# Reshaping a minibinder against a bacterial HPr domain

The target is a bacterial HPr domain-containing protein, and the binder is a helical miniprotein of 91 residues.

Target sequence: MKTLVTIQNQLGLHARPAMAFVDLANRFQSKISVSKGAQTVDGKSIMQMMMLAATKGTKLEIDAEGTDAEQATNQLAELVNRKFDEE

Starting binder: SEKARRMGMAPEEMGKVFLIYFNDDSLLPKDFAKEMQDIMKKYLSKEDGKEKAAQLQAAYEKIMKENPNASHKDLIYLILDAVVALLIELQ

A model of the two together, with the target as the first chain:
Amino acid sequence: MKTLVTIQNQLGLHARPAMAFVDLANRFQSKISVSKGAQTVDGKSIMQMMMLAATKGTKLEIDAEGTDAEQATNQLAELVNRKFDEE
Amino acid sequence: SEKARRMGMAPEEMGKVFLIYFNDDSLLPKDFAKEMQDIMKKYLSKEDGKEKAAQLQAAYEKIMKENPNASHKDLIYLILDAVVALLIELQ
């Protein structure tokens, strides 16, 4: 299950939003991958997520593989789309 | 001298300093502190490792000086942001 999101918060994927993403991703059994262009990282690893260096306006692809993949992509996309509950 | 020792930590010592902040299981993934220590050991053991360790120490000292009233949680996030920013430069 794949979905495309755009980073919308002012500070981008810094520690606080990266942790929020990883905490949510870890609730799902699916394998979660996040891609910025050709760079693909483990969506359950805070270090790999932060190393994407995604800023406001950066497009990311969330790819979930597993029995809960649709729920995982929907909830992770919603988190990104509400700007990780920050400005 | 003591000033030289305070200004330039060995790469292994920098990893130990950050373990205090990165061992918070309520905020960070279970194996995060070990992952961070391994990554820092890899990058700081290279030929320019002393310079990189000094940069990390300076960033840590700046955070502590500028945020004397920050919560433990906020300090973890600030330190993590600084470490990652430096690791991105070192790639």
């Amino acid at each position: 299950m794949k979905t495309l999101v755009t980073i919308q918060n002012q500070l981008g994927l810094h520690a606080r939003p990266a942790m929020a993403f990883v905490d949510l991703a870890n609730r799902f059994q699916s394998k979660i991958s996040v891609s910025k262009g050709a760079q693909t990282v483990d969506g359950k690893s805070i270090m790999q997520m932060m190393m994407l260096a995604a800023t406001k306006g950066t497009k990311l692809e969330i790819d979930a593989e597993g029995t809960d993949a649709e729920q995982a992509t929907n909830q992770l996309a919603e988190l990104v789309n509400r700007k990780f509950d920050e400005e | 001298s003591e000033k030289a020792r305070r200004m330039g930590m060995a790469p292994e010592e920098m990893g130990k300093v950050f373990l205090i902040y990165f061992n918070d299981d309520s905020l960070l993934p279970k194996d995060f502190a070990k992952e961070m220590q391994d990554i820092m050991k890899k990058y700081l053991s290279k030929e320019d490792g002393k310079e990189k360790a000094a940069q990390l120490q300076a960033a840590y000292e700046k955070i502590m000086k500028e945020n004397p009233n920050a919560s433990h949680k906020d300090l973890i996030y600030l330190i993590l942001d600084a470490v990652v920013a430096l690791l991105i430069e070192l790639q």

The target site is largely hydrophobic. Its helices present Ala15, Met19, Ile46, Met47, Met50 and Met51 alongside the charged Arg16, while His14 and Ala53 lie in loops. The starting binder meets it mainly with helices 2 and 4. All structures and effects of substitutions described here are computed rather than measured.

## Aspartate 74 to asparagine, leucine 80 to phenylalanine

On binder helix 4, Asp74 forms a salt bridge with target Arg16, and Leu80 rests against target Ala15, Ile46 and Met50. The mutant's predicted binding falls far below that of the starting design, which stays. No reliable pose emerges. Lost charge or added bulk could be responsible.

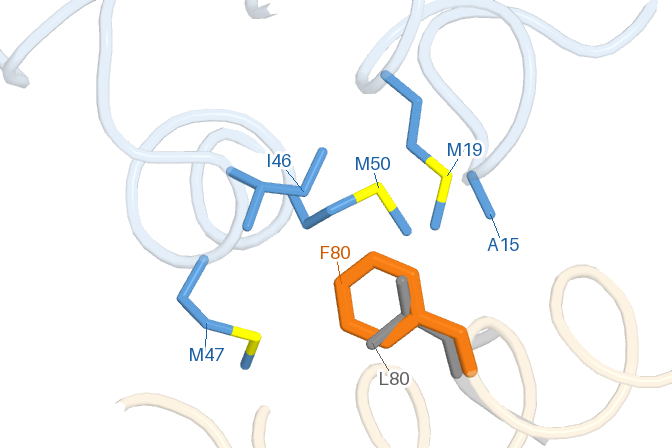
Leucine 80 to phenylalanine, with the old side chain gray, the new one orange, and target Ala15, Met19, Ile46, Met47 and Met50 blue. Throughout, dashed lines are the polar contacts of just the one model drawn; the description keeps to bonds found in a majority of the models.

## Leucine 27 to phenylalanine

Leu27, in a binder loop, only grazes target Met19. The substitution is classed as enhancing predicted affinity, and this mutant becomes the current lead. Phe27 lies against Met19, probably because the ring reaches farther, although binder Leu28 loses that methionine and Leu80 loses target Ile46.

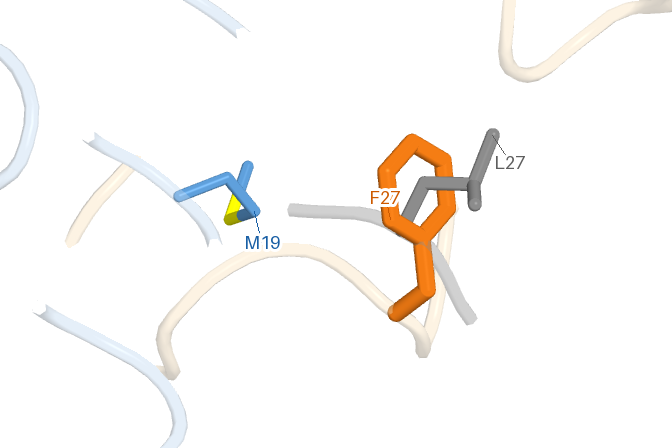
Leucine 27 to phenylalanine beside target Met19.

## Aspartate 74 to proline, tyrosine 77 to tryptophan, valine 84 to glutamate

Along helix 4, Asp74 pairs with target Arg16, Tyr77 covers target Ala15, Arg16 and Met19, and Val84 meets target Met47 and Met50. Set against the current lead, the mutant is far inferior in modelled binding and cannot be placed reliably. A helical proline, a larger ring and a charge among methionines are all plausible causes.

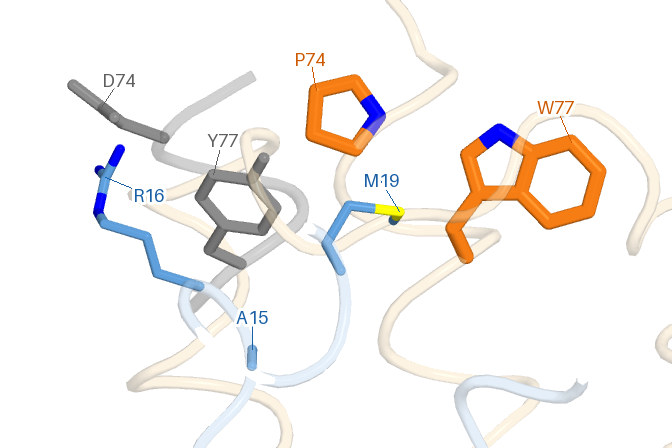
Tyrosine 77 to tryptophan and aspartate 74 to proline, overlaid on the earlier pose, with target Ala15, Arg16 and Met19.

## Isoleucine 88 to proline

Ile88, late in helix 4, touches target Met51. If proline replaces it, binding is expected to be poorer, so the lead stands. Pro88 makes no lasting contact. Binder Val84 loses target Met47, and Leu90 replaces Leu87 against target Met51, suggesting a distorted helix end.

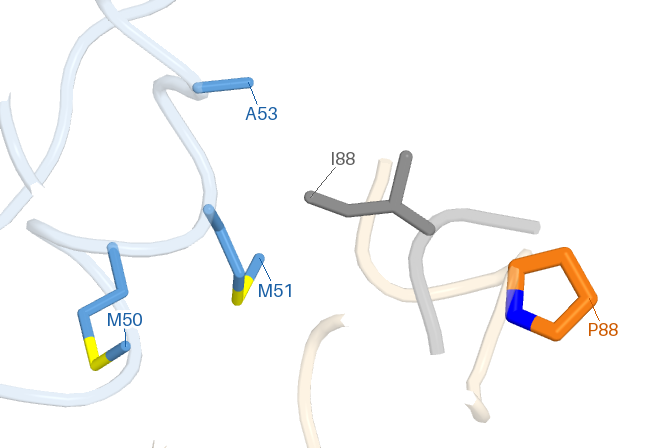
Isoleucine 88 to proline near target Met50, Met51 and Ala53.

## Proline 29 to leucine, tyrosine 77 to glutamate, isoleucine 88 to tyrosine

Pro29, on helix 2, contacts target Met19 and Ile46. Tyr77 spans target Ala15, Arg16 and Met19, and Ile88 meets target Met51. Following these substitutions, the complex shows improved predicted binding, and all three carry forward.

Leu29 has no stable contact, Glu77 keeps Ala15 and forms a salt bridge with Arg16, and Tyr88 reaches target Ala53. The pose also shifts. Binder Phe32 and Glu35 lose contacts, while helix 1 brings Pro11 and Met14 onto target Met47 and Phe18 onto target Met19. Recruiting helix 1 may explain the gain, but no single substitution can be credited.

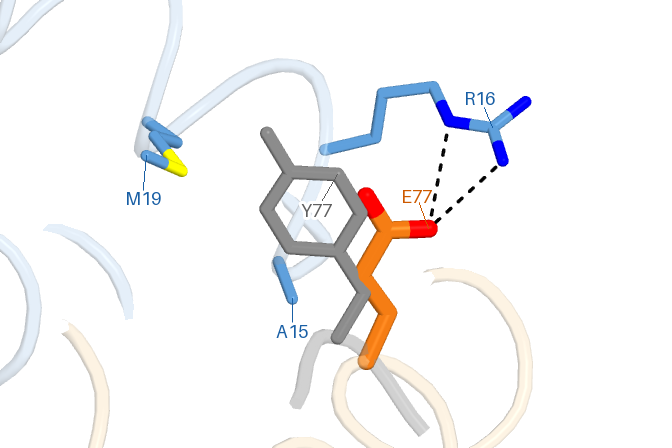
Tyrosine 77 to glutamate with target Ala15, Arg16 and Met19.

## Leucine 87 to methionine

Leu87, on helix 4, leans on target Met51. Methionine is expected to leave binding about as it is, and is not kept. It touches the same residue, apparently an even exchange of hydrophobic side chains.

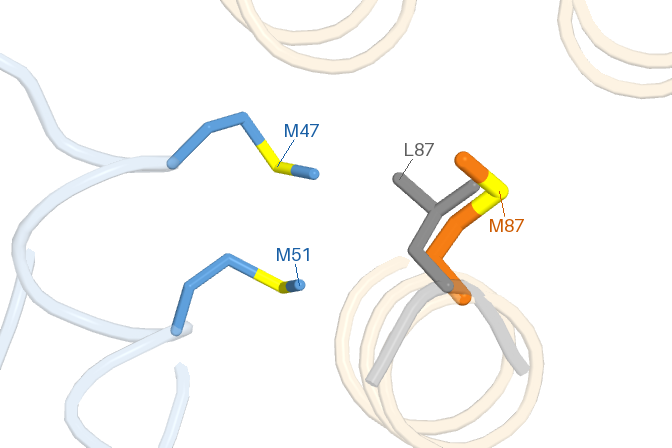
Leucine 87 to methionine near target Met47 and Met51.

## Glutamate 77 to tyrosine

Binder Glu77 touches target Ala15 and pairs with target Arg16. The revertant outperforms the current lead in predicted binding and replaces it. Tyr77 gives up the salt bridge but touches both residues and regains target Met19. Broad aromatic packing seems worth more here than an ion pair.

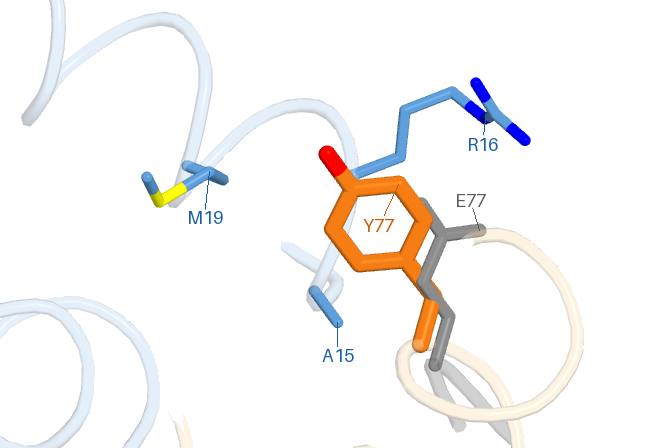
Glutamate 77 to tyrosine with target Ala15, Arg16 and Met19.

## Phenylalanine 18 to tyrosine

Phe18, on helix 1, sits against target Met19 and Ile46. This substitution counts as affinity-reducing in the prediction and is dropped. Tyr18 keeps both partners, so the contacts do not explain the loss, though burying a hydroxyl may be costly.

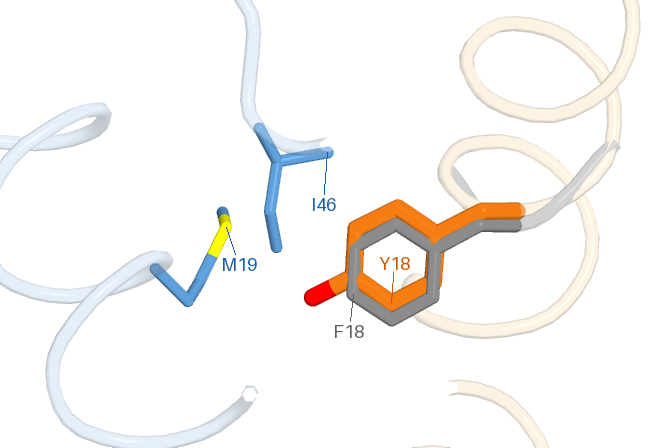
Phenylalanine 18 to tyrosine beside target Met19 and Ile46.

## Proline 11 to leucine, tyrosine 88 to isoleucine

Pro11, on helix 1, touches target Met47, and Tyr88 touches target Ala53. Compared with the current lead, the mutant has superior computed binding and takes over. Leu11 and Ile88 keep those contacts, and each adds target Met51. Enclosing that methionine probably helps, though their shares cannot be separated.

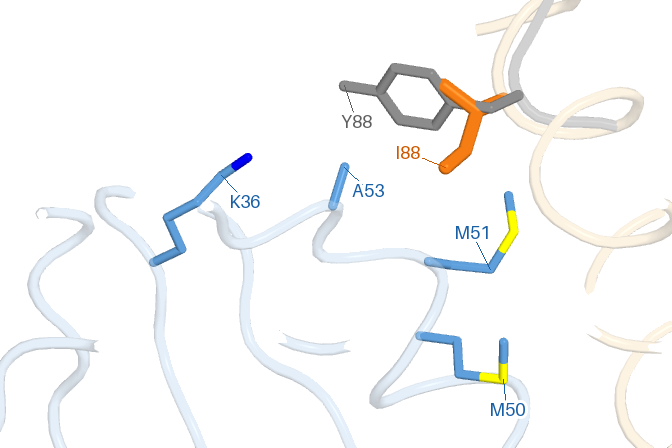
Tyrosine 88 to isoleucine with target Lys36, Met50, Met51 and Ala53.

## Glutamine 91 to arginine

The binder's terminal Gln91 rests on target Met51. With arginine there, predicted binding is comparable, and the lead is unchanged. Arg91 keeps the contact and adds a hydrogen bond to the Met51 backbone, perhaps worth little at a mobile chain end.

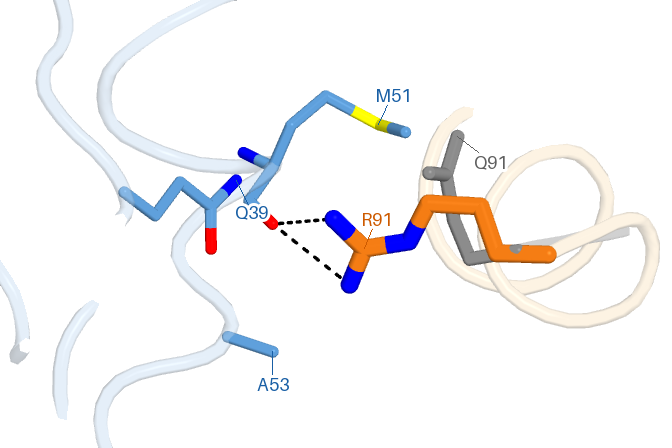
Glutamine 91 to arginine near target Gln39, Met51 and Ala53.

## Leucine 80 to phenylalanine, aspartate 81 to histidine, leucine 87 to tyrosine

Binder Leu80 now nestles among target Ala15, Ile46, Met47 and Met50. Its neighbor Asp81 hydrogen-bonds to the Ala15 backbone, and Leu87 meets target Met51. After these substitutions, modelled binding is severely impaired, with no dependable pose. Three larger rings may crowd the interface, and histidine may forfeit the hydrogen bond.

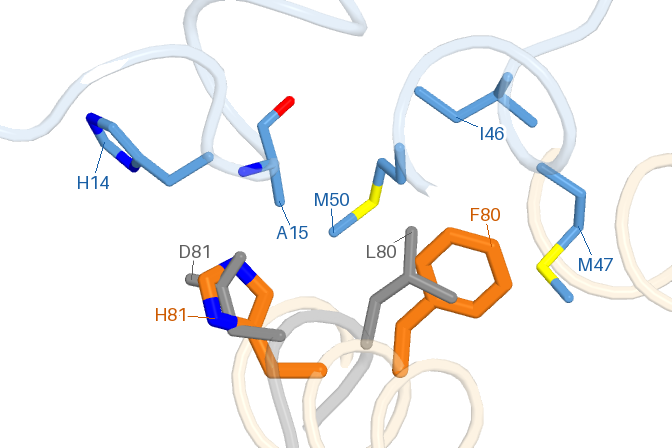
Leucine 80 to phenylalanine and aspartate 81 to histidine with target His14, Ala15, Ile46, Met47 and Met50.

## Alanine 10 to leucine, lysine 50 to aspartate, isoleucine 88 to arginine

Binder Ala10 (helix 1) and Lys50 (helix 3) make no persistent contact, while Ile88 touches target Met51 and Ala53. Together the substitutions are expected to leave binding much the same, and none is kept.

Leu10 and Asp50 stay off the target. Arg88 retains both partners and hydrogen-bonds to the Met51 backbone, but approaches the like-charged target Lys36, and binder Val84 loses target Met47. These effects may cancel.

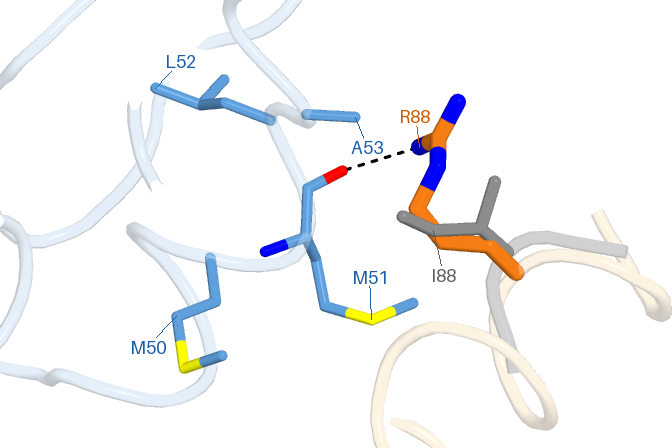
Isoleucine 88 to arginine with target Met50, Met51, Leu52 and Ala53.

## Leucine 11 to methionine

Binder Leu11 bridges target Met47 and Met51. The mutant's predicted binding parallels that of the current lead, which stays. Met11 adds target Gln48 and binder Leu19 settles onto target Met19, but Ile88 loses target Ala53, apparently for no net benefit.

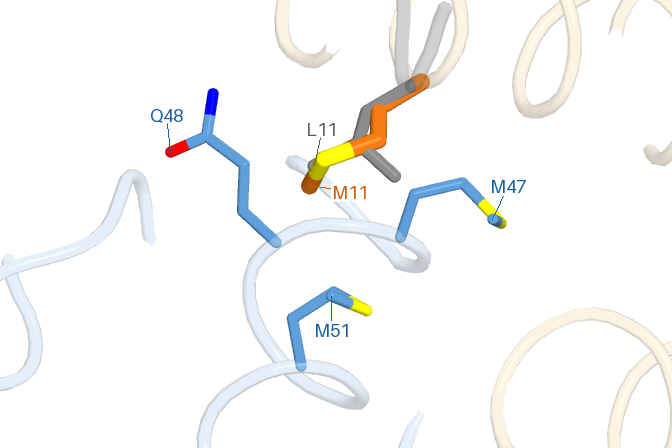
Leucine 11 to methionine beside target Met47, Gln48 and Met51.

## Leucine 11 to glutamate, leucine 80 to phenylalanine, isoleucine 88 to alanine

Binder Leu11 and Ile88 share target Met51, and Leu80 contacts target Ala15, Ile46, Met47 and Met50. The prediction classes this mutant as affinity-reducing, and it is set aside. Glu11 holds only Met47, Phe80 loses Ala15, Ala88 scarcely reaches Met51, and binder Leu87 lets go of it. Uncovering Met51 is a likely contributor.

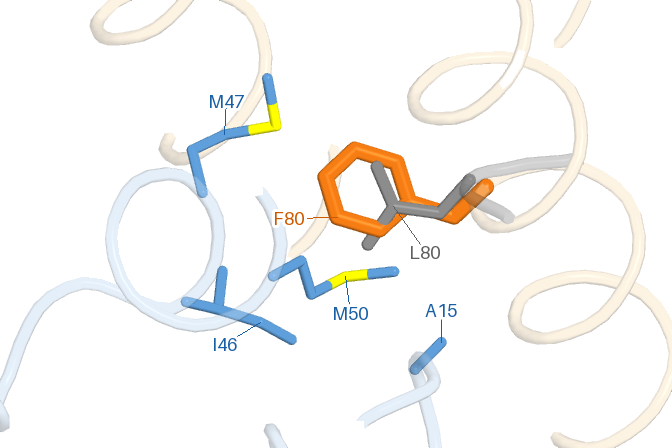
Leucine 80 to phenylalanine among target Ala15, Ile46, Met47 and Met50.

## Tyrosine 77 to aspartate

Binder Tyr77 lies across target Ala15, Arg16 and Met19. Against the current lead, the mutant's computed binding is inferior, so tyrosine stays. Asp77 touches Ala15 and forms a salt bridge with Arg16 but misses Met19, and binder Leu80 loses target Ile46. As with glutamate, charge seems a poor trade for the ring's coverage.

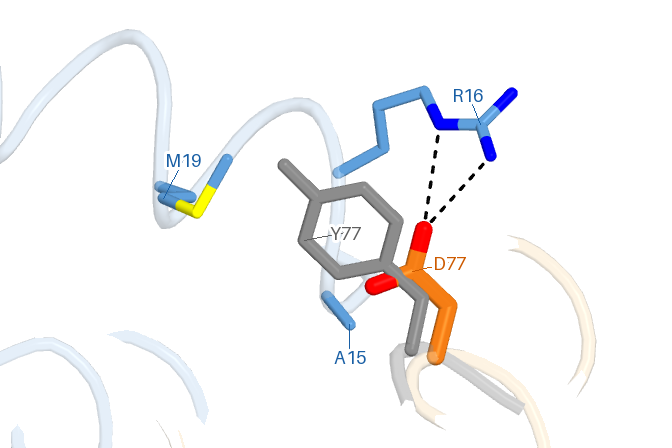
Tyrosine 77 to aspartate with target Ala15, Arg16 and Met19.

## Leucine 80 to aspartate

Binder Leu80 occupies the patch formed by target Ala15, Ile46, Met47 and Met50. If it becomes aspartate, binding is expected to be far poorer. No credible pose remains, probably because this nonpolar patch cannot compensate a buried charge.

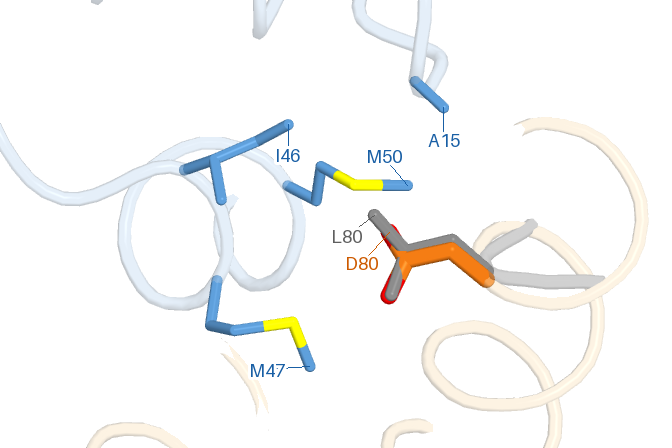
Leucine 80 to aspartate, overlaid on the earlier pose, with target Ala15, Ile46, Met47 and Met50.

## Leucine 19 to asparagine, isoleucine 20 to glutamate

On binder helix 1, Leu19 just brushes target Met19, and Ile20 has no regular partner on the target. Following both substitutions, predicted binding is essentially unchanged, and the lead holds. Neither new residue engages the target, which probably explains the tolerance.

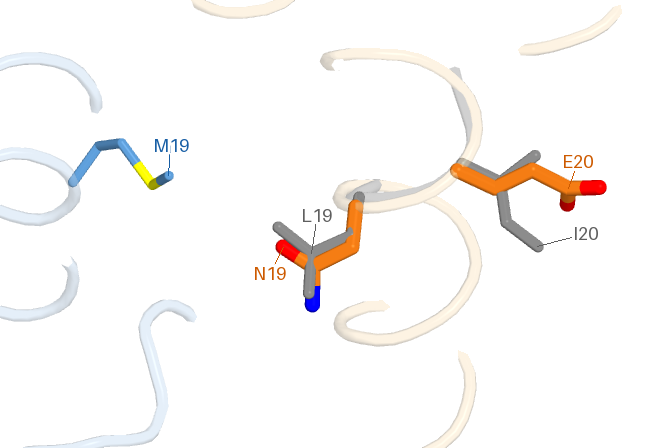
Leucine 19 to asparagine and isoleucine 20 to glutamate with target Met19.

## Isoleucine 88 to arginine

Binder Ile88 contacts target Met51 and Ala53. Arginine alone is expected to leave binding about level and is not adopted. It again keeps both contacts and bonds to the Met51 backbone, a gain possibly offset by repulsion from target Lys36.

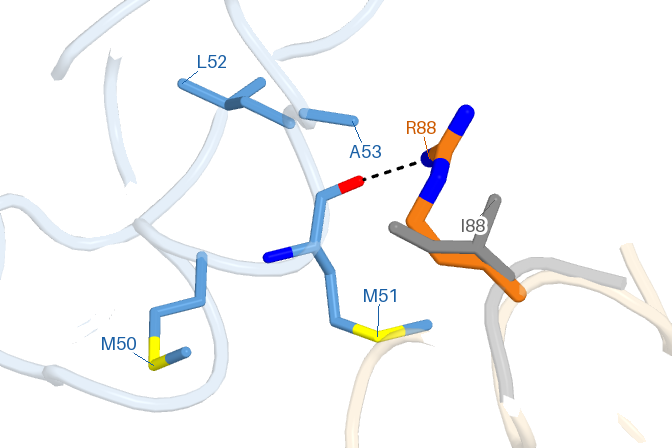
Isoleucine 88 to arginine beside target Met50, Met51, Leu52 and Ala53.

## The final design and what the target wants

The best design is the lead obtained with proline 11 to leucine and tyrosine 88 to isoleucine.

Final binder: SEKARRMGMALEEMGKVFLIYFNDDSFLLKDFAKEMQDIMKKYLSKEDGKEKAAQLQAAYEKIMKENPNASHKDLIYLILDAVVALLIELQ

Its modelled interface is confident, and its predicted binding is far better than at the start. Positions 77 and 88 have reverted, leaving only Leu11, Phe27 and Leu29 as differences. Of these, just Leu11 is among the final contacts, which come mainly from helices 1 and 4.

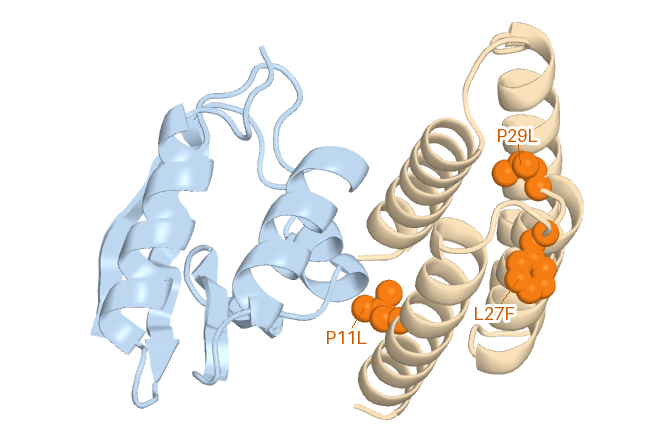
The final complex, with the target pale blue, the binder pale orange and side chains that differ from the start as orange spheres.

The predictions favor broad hydrophobic cover of the target's methionines. On binder helix 4, that means leucine at the central position 80, valine at 84, and tyrosine rather than an acid at 77, where the ring reaches target Met19. On helix 1, Met14 covers target Met47, while Phe18 and Phe22 cover target Met19. Around target Met51, leucine or methionine serves at binder positions 11 and 87, and isoleucine or arginine at 88. Binder Asp74 and Asp81 supply polar anchors to target Arg16 and the Ala15 backbone, and look worth keeping, although neither is tested alone.

The predictions disfavor aspartate at 80, proline at 88 and tyrosine at 18. Phenylalanine at 80 is suspect, since every mutant carrying it fares worse, though always alongside other substitutions. Extra hydrogen bonds from the binder's C-terminal end bring no clear predicted gain.